# Nanobody variants against a Jeotgalibacillus DUF309 protein

Target, a DUF309 domain-containing protein from Jeotgalibacillus: MAVVHYPDAYVQFLVHFHGDRDYFECHEILEEYWKEHTDREKNSVWVGLIQLAVALYHHRRRNNKGAATMIRQSKQKITSFSPECEELALDSKDLIKLISEIEGAILTGSPYQSVVLPLTDSALIKVCKNECRRSGYTWGNDSNLSDPELIDRHKLRDRSEVISMRNQALLNRSKLNGGPERHE

Starting nanobody (VHH): QVQLVESGGGVVQAGGSLRLSCAASGSTSDISRMAWYRQAPGNVRRLVAAISRSERRINYEDSVRGRFTISRDNAENTVSLQMNSLKPEDTAIYYCNVGGFDMDTGDFFDSWGQGTQVTVSS

Co-folded model of the target and the binder:
């Protein structure tokens, strides 16, 4: 039986994916890892996970066209790289099923819902939950839809869009529980 | 296409300082990561420092931590590297790098500057 060691980037991806639901940060973390620590192959499990996070980012923003494009690409990669998913302690069959459900919600115009990835290693889950706790997150919480920095980070300079999203949202939780300080 | 213009290299005595700067132009809207790499003679190009678009994640090579500071100006699409307490082993060609992921198409892109020489004499 091989001892499995997970990259720190993957742990941080999982923490943001399930802790503060910062999908923009999720994609940046894995993009950096992919660029610096892999062969930069676009057909990979890493790109499939990036595309999953980006699909959820788009769906939460009600950009169903962008969400549909990204979830389709993610599904293809996760399906093609099922063994690599298993090396990352993801139940590949349950993950493909989850991705198909997300795709269905996007295509029918159903609202965004937060999901939990089907992790199979309890030690990994414990490490991620501990990191969530240290960062002020609760593993598995819903997205804070009231925070435009979470919802629209890539377009933060558009104040009218930021104001509109904030007026529609209820909580400013991610500012209190958000990621590292600007100077980390 | 993203074009990069680097400046600030040169020759400096050990213990001195230099500031490198890099301005990005062209299709800059999807730039996420900005970075500096360096390549010493006979070696591979290696990451020196990188900074995310949010500026929340900043990474340094261990040998430069505490001496070098990366920063970026997202309004001007510039990245800078303040290099203090320079050592002869910092002598290298320094390359500006920007990269991103087109969140609509799923395409990655990557652009490099021409490189600027930094020489630290003992």

The site is mostly helical. Target Phe24, His27, Trp34, Val47, Ile50, Val54 and Tyr57 form a largely hydrophobic surface for CDR3, while CDR1 and CDR2 face an acidic stretch including target Glu28, Glu31 and Glu32. Numbering is sequential along each chain and follows no antibody scheme.

All structures and binding outcomes are computed, and none has been checked by experiment. Each variant is built on the baseline, the best design so far.

## 1. S54E

The binder bearing S54E is predicted to stick to the target about as well as the starting design. In CDR2, Ser54 only grazes the target, whereas Glu54 forms a salt bridge with target Arg157. That pairing may merely repay the cost of desolvating the charges. The mutation is not kept.

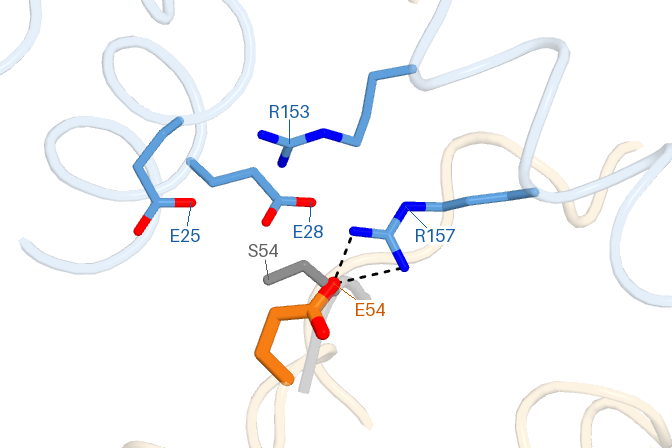
S54E, with the old side chain gray, the new one orange, and target Glu25, Glu28, Arg153 and Arg157 blue. Throughout, dashed lines are the polar contacts of just the one model drawn; only those that persist from model to model count as bonds in the text.

## 2. R53S and M103Y

Compared with the baseline, the binder carrying R53S and M103Y shows a gain in predicted affinity. In CDR3, Tyr103 keeps methionine's packing against target Phe24, Val54 and Tyr57 and its backbone hydrogen bond to His58. It adds packing against target His27, His58 and His154 and a hydrogen bond to His27, so a ring with a polar tip seems to suit this pocket.

In CDR2, Ser53 trades arginine's contact with target Phe24 for hydrogen bonding to Glu28. The pose shifts, and both mutations enter the baseline.

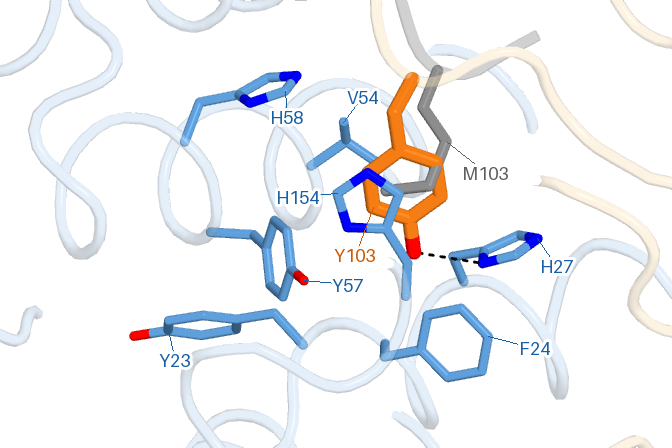
M103Y among target Phe24, His27, Val54, Tyr57, His58 and His154.

## 3. S27I and R33L

Introduce S27I and R33L, both in CDR1, and predicted binding improves. Arg33 has a salt bridge to target Glu36 but lies near the positive Lys35. Leu33 instead rests against target Glu31, Glu32 and Lys35, plausibly relieving repulsion while covering their aliphatic stems. Ile27 only brushes target Met165. The binder repositions, bringing its Asp110 against target Arg40, and both mutations are carried forward.

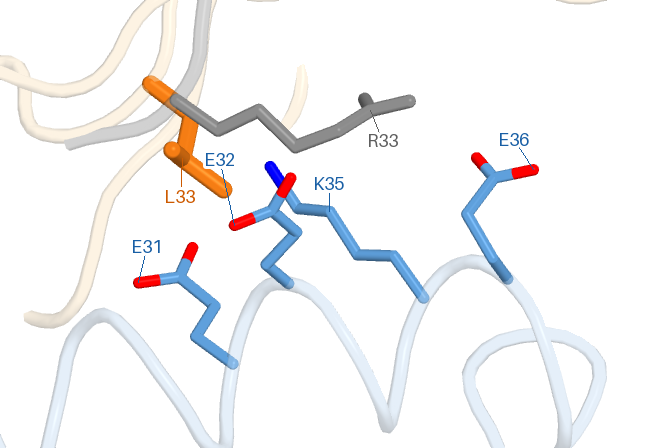
R33L beside target Glu31, Glu32, Lys35 and Glu36.

## 4. S53R and D110E

With S53R and D110E, the binder is expected to bind less strongly. Arg53 gives up serine's hydrogen bond to target Glu28 and lies against Phe24 and the like-charged Arg157. In CDR3, Glu110 retains aspartate's salt bridge to target Arg40 but not its packing. The pose moves, and framework Tyr37 loses its hydrogen bond to target Glu36. Either mutation could be responsible, and neither is kept.

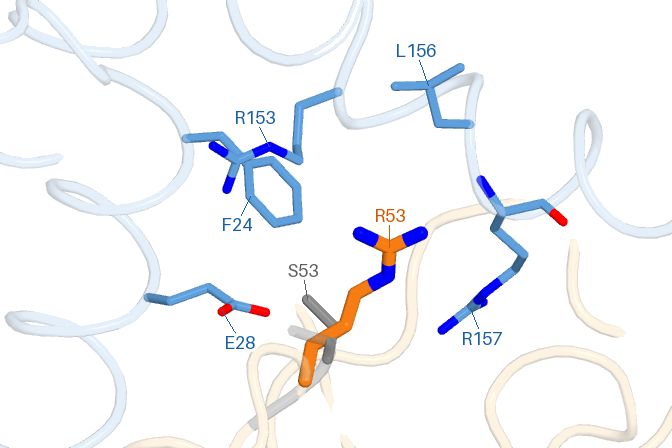
S53R near target Phe24, Glu28 and Arg157.

## 5. T28H, D30Y, G99Y and F108D

The computed binding outlook for T28H, D30Y, G99Y and F108D is strongly negative. No reliable pose emerges, so only the old contacts offer clues. Binder Phe108 sits against target Trp34, Val47 and Ile50 and beside Glu31, probably a poor setting for aspartate. Binder Asp30 pairs with target Arg157, Gly99 may leave little room for a ring, and Thr28 has no lasting contact. The baseline stands.

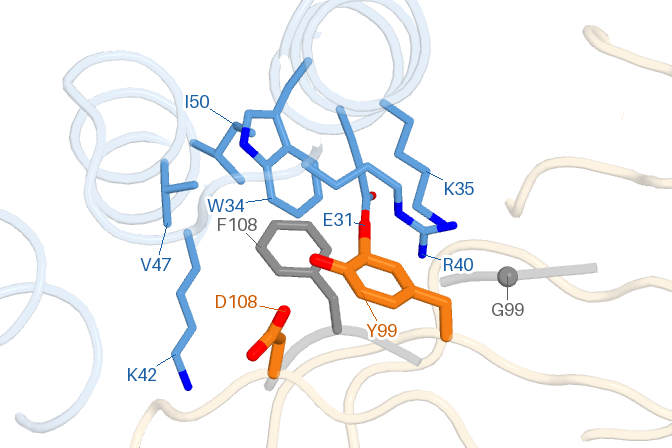
F108D and G99Y with target Glu31, Trp34, Lys35, Val47 and Ile50.

## 6. T28S, S52R, D102S and Y103L

Following T28S, S52R, D102S and Y103L, the binder is predicted to bind far more weakly. Leu103 stays in the pocket but loses tyrosine's hydrogen bond to target His27 and its packing against Tyr57 and His58. In CDR2, Arg52 presses on target Glu28, which serine only skims, and pairs with Glu32 in a shifted pose. Binder positions 28 and 102 make no steady contact before or after. The added salt bridge does not rescue this combination, which is dropped.

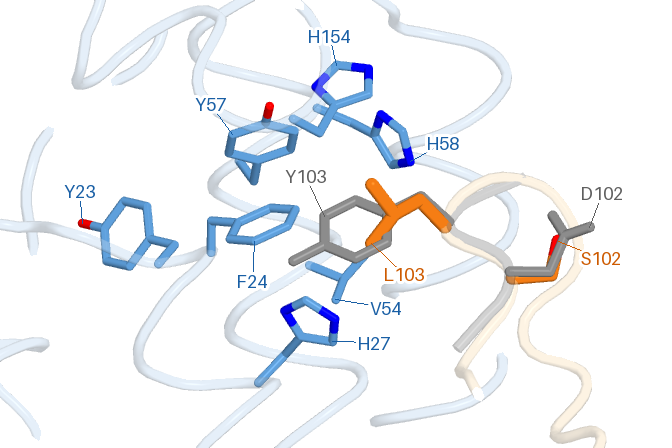
Y103L and D102S with target Phe24, His27, Tyr57 and His58.

## 7. I27S, D30N, A50I and S54E

The binder bearing I27S, D30N, A50I and S54E is predicted to stick better than the baseline. In CDR2, binder Ile50 reaches target Glu32, which alanine does not. Glu54 packs and forms a salt bridge with target Arg153, despite the nearby Glu149. In CDR1, Asn30 loses the bridge to target Arg157, and Ser27 gives up a faint contact with Met165.

S54E alone is neutral in variant 1, so any benefit from it probably depends on its surroundings. All four mutations are kept.

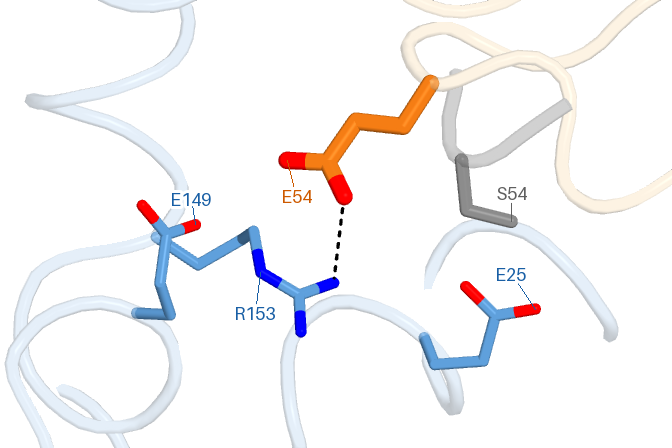
S54E beside target Glu25, Glu149 and Arg153.

## 8. I31Q and S53K

Compared with the baseline, the binder carrying I31Q and S53K shows a large loss of predicted affinity. Lys53 lies against target Phe24, and the hydrogen bonds from binder Ser53 and Ser32 to target Glu28 disappear. In CDR1, Gln31 loses only a light touch on target Arg157. The contacts point to position 53, although Gln31 might also disturb its own loop. Both are discarded.

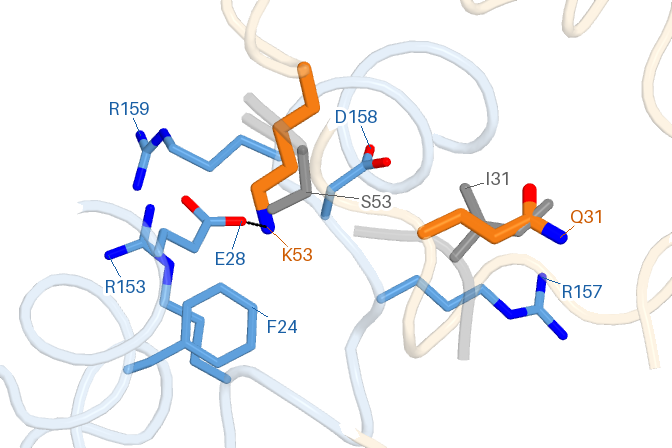
S53K and I31Q near target Phe24, Glu28, Arg153 and Arg157.

## 9. E54S and Y103M

Introduce E54S and Y103M, and predicted binding declines. Both restore starting residues. Ser54 cannot keep the salt bridge to target Arg153, and Met103 lacks tyrosine's packing against the target histidines and its hydrogen bond to His27. Binder Arg56 also loses its bridge to target Asp22. The baseline is unchanged.

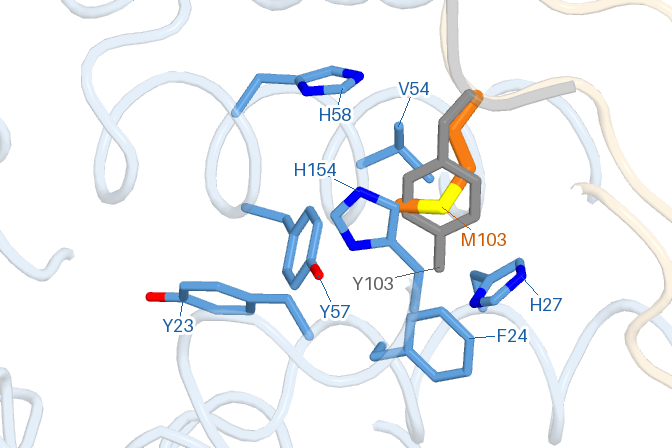
Y103M among target Phe24, His27, Tyr57, His58 and His154.

## 10. Y103L

With Y103L alone, the binder is expected to bind less strongly. Leucine still touches target Phe24, His27, Val54 and His154 and keeps the backbone hydrogen bond to His58. It loses the packing against target Tyr57 and His58 and the hydrogen bond to His27. This isolated change suggests that the pocket rewards tyrosine's reach and hydroxyl beyond simple hydrophobicity. Tyr103 stays.

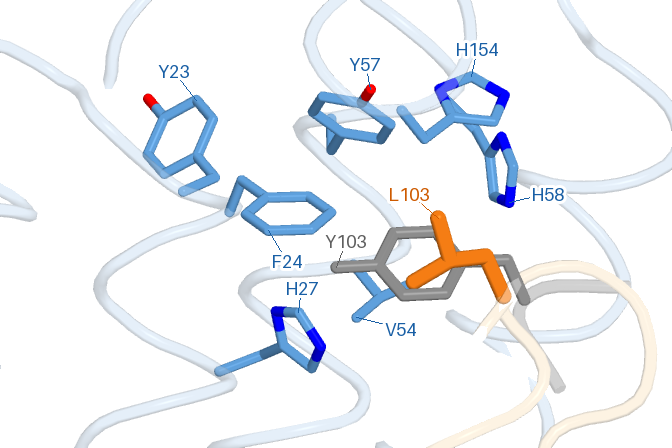
Y103L among target His27, Val54, Tyr57 and His58.

## 11. S32F

The computed binding outlook for S32F is negative. In CDR1, Ser32 hydrogen-bonds to target Glu28, while Phe32 packs against target Phe24, His27, Glu28 and His154. Despite the broader contact, the ring may crowd the site or cover the carboxylate without offering a polar partner. Ser32 stays.

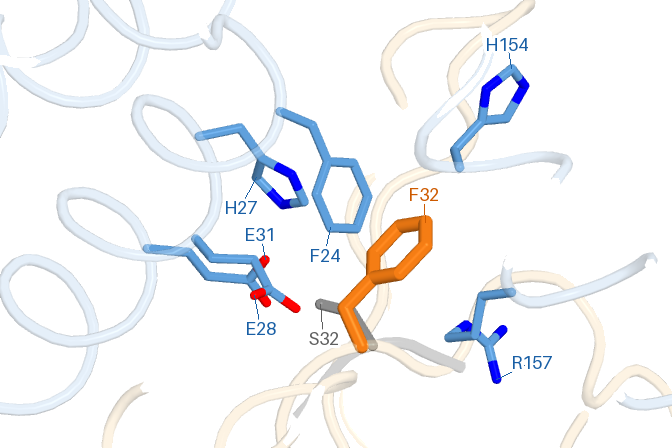
S32F beside target Phe24, His27, Glu28 and His154.

## 12. L33F and F108Y

Following L33F and F108Y, predicted binding is far weaker, and the binder cannot be placed with confidence. In the baseline, Leu33 fits against target Glu31 and Glu32, and Phe108 against target Glu31, Trp34, Val47 and Ile50. A ring at 33 may be too bulky, or a hydroxyl at 108 unwelcome among nonpolar groups, but this variant cannot distinguish the two. Neither is kept.

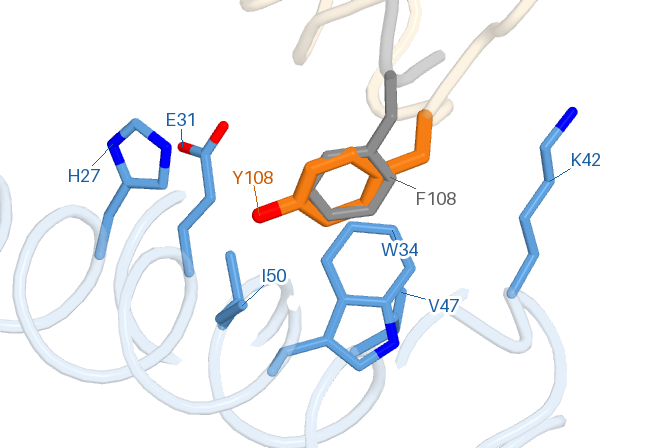
F108Y with target Glu31, Trp34, Val47 and Ile50.

## 13. I50A and S53R

The binder bearing I50A and S53R is predicted to stick less well than the baseline. Ala50 retains little of isoleucine's contact with target Glu32. Arg53 reaches target Phe24 and hydrogen-bonds to the backbone of Arg153, but again gives up the bond to Glu28 and brings positive charge near Arg157. The baseline stands.

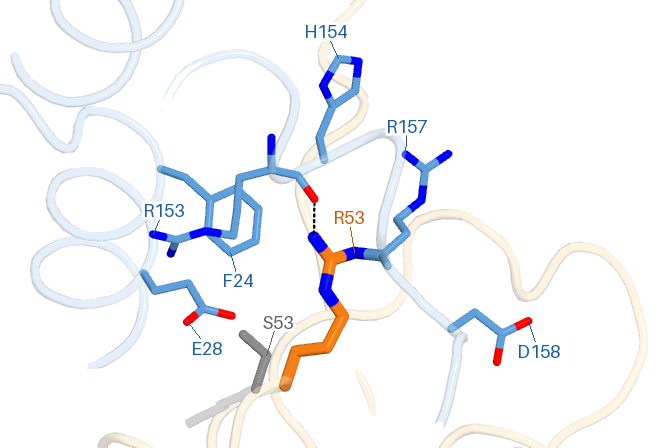
S53R near target Phe24, Glu28, Arg153 and Arg157.

## 14. F109L

Compared with the baseline, the binder carrying F109L shows a gain in predicted affinity. In CDR3, Phe109 has no stable target contact, and Leu109 only grazes target Glu31. Elsewhere, binder Asn97 replaces Asp110 as the partner of target Lys35, and binder Ser32 switches from hydrogen bonding to packing against target Glu28. These contacts do not clearly explain the gain. The mutation is kept.

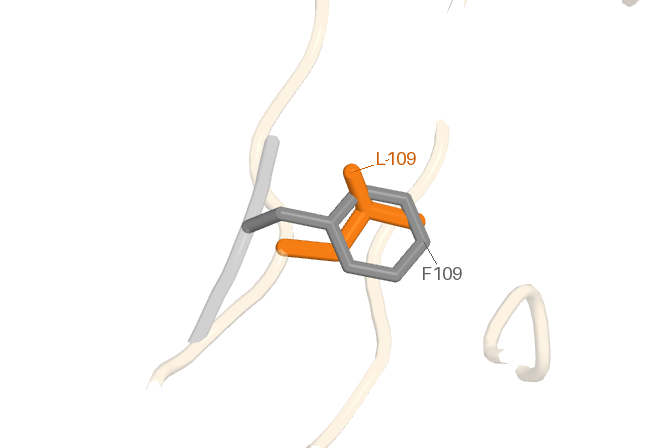
F109L, with no target residue near enough to be drawn.

## 15. I31L, S53R, E54S and Y103L

Introduce I31L, S53R, E54S and Y103L, and predicted binding declines. Arg53 gains packing against target Phe24, Arg153 and His154 but loses serine's side-chain hydrogen bonds to Glu28 and Arg157. Ser54 drops the salt bridge to target Arg153, and Leu103 the hydrogen bond to target His27. Binder position 31 has no steady contact either way. None is carried forward.

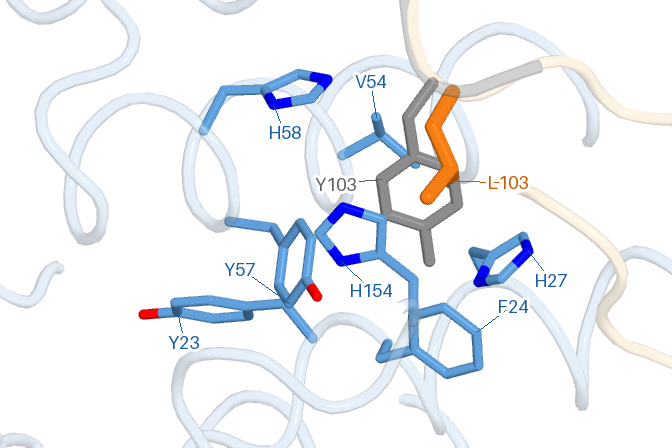
Y103L with target Phe24, His27, Val54, Tyr57 and His58.

## Final design

The best design is variant 14: QVQLVESGGGVVQAGGSLRLSCAASGSTSNISLMAWYRQAPGNVRRLVAIISSEERRINYEDSVRGRFTISRDNAENTVSLQMNSLKPEDTAIYYCNVGGFDYDTGDFLDSWGQGTQVTVSS

It differs from the start by D30N, R33L, A50I, R53S, S54E, M103Y and F109L. It is predicted to bind far better, with a confidently modelled interface.

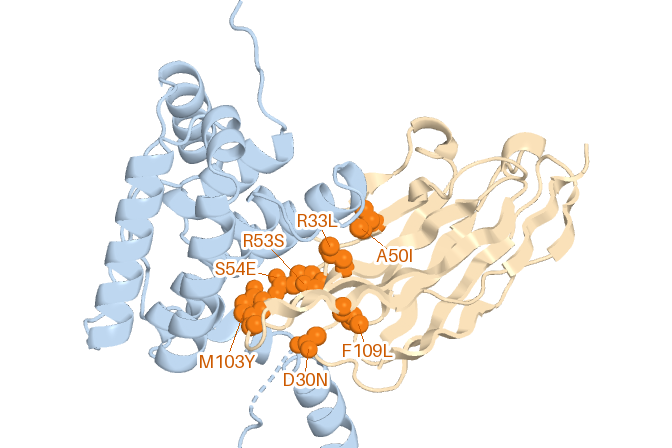
The final complex, with the target pale blue, the binder pale orange and the side chains that differ from the start as orange spheres.

## What this target wants from a binder

The predictions favor an aromatic CDR3 on the hydrophobic surface. The clearest case is Tyr103, which packs broadly and hydrogen-bonds to target His27. Phe108 covers target Trp34, Val47 and Ile50, and Phe101, never varied, lies against target Val54 and Met70. Leucine is preferred to phenylalanine at binder position 109, for unclear reasons.

Along the acidic stretch, the favored designs place small polar Ser32 and Ser53 by target Glu28, and aliphatic Leu33 and Ile50 against target Glu32. Salt bridges surround this core, with binder Glu54, Arg56, Arg57 and Asp110 pairing with target Arg153, Asp22, Glu32 and Arg40, respectively.

The predictions disfavor leucine at binder position 103 and phenylalanine at 32. On the evidence of combined mutations only, they also argue against long positive side chains at 53, a ring at 33, and charged or hydroxyl-bearing replacements for Phe108.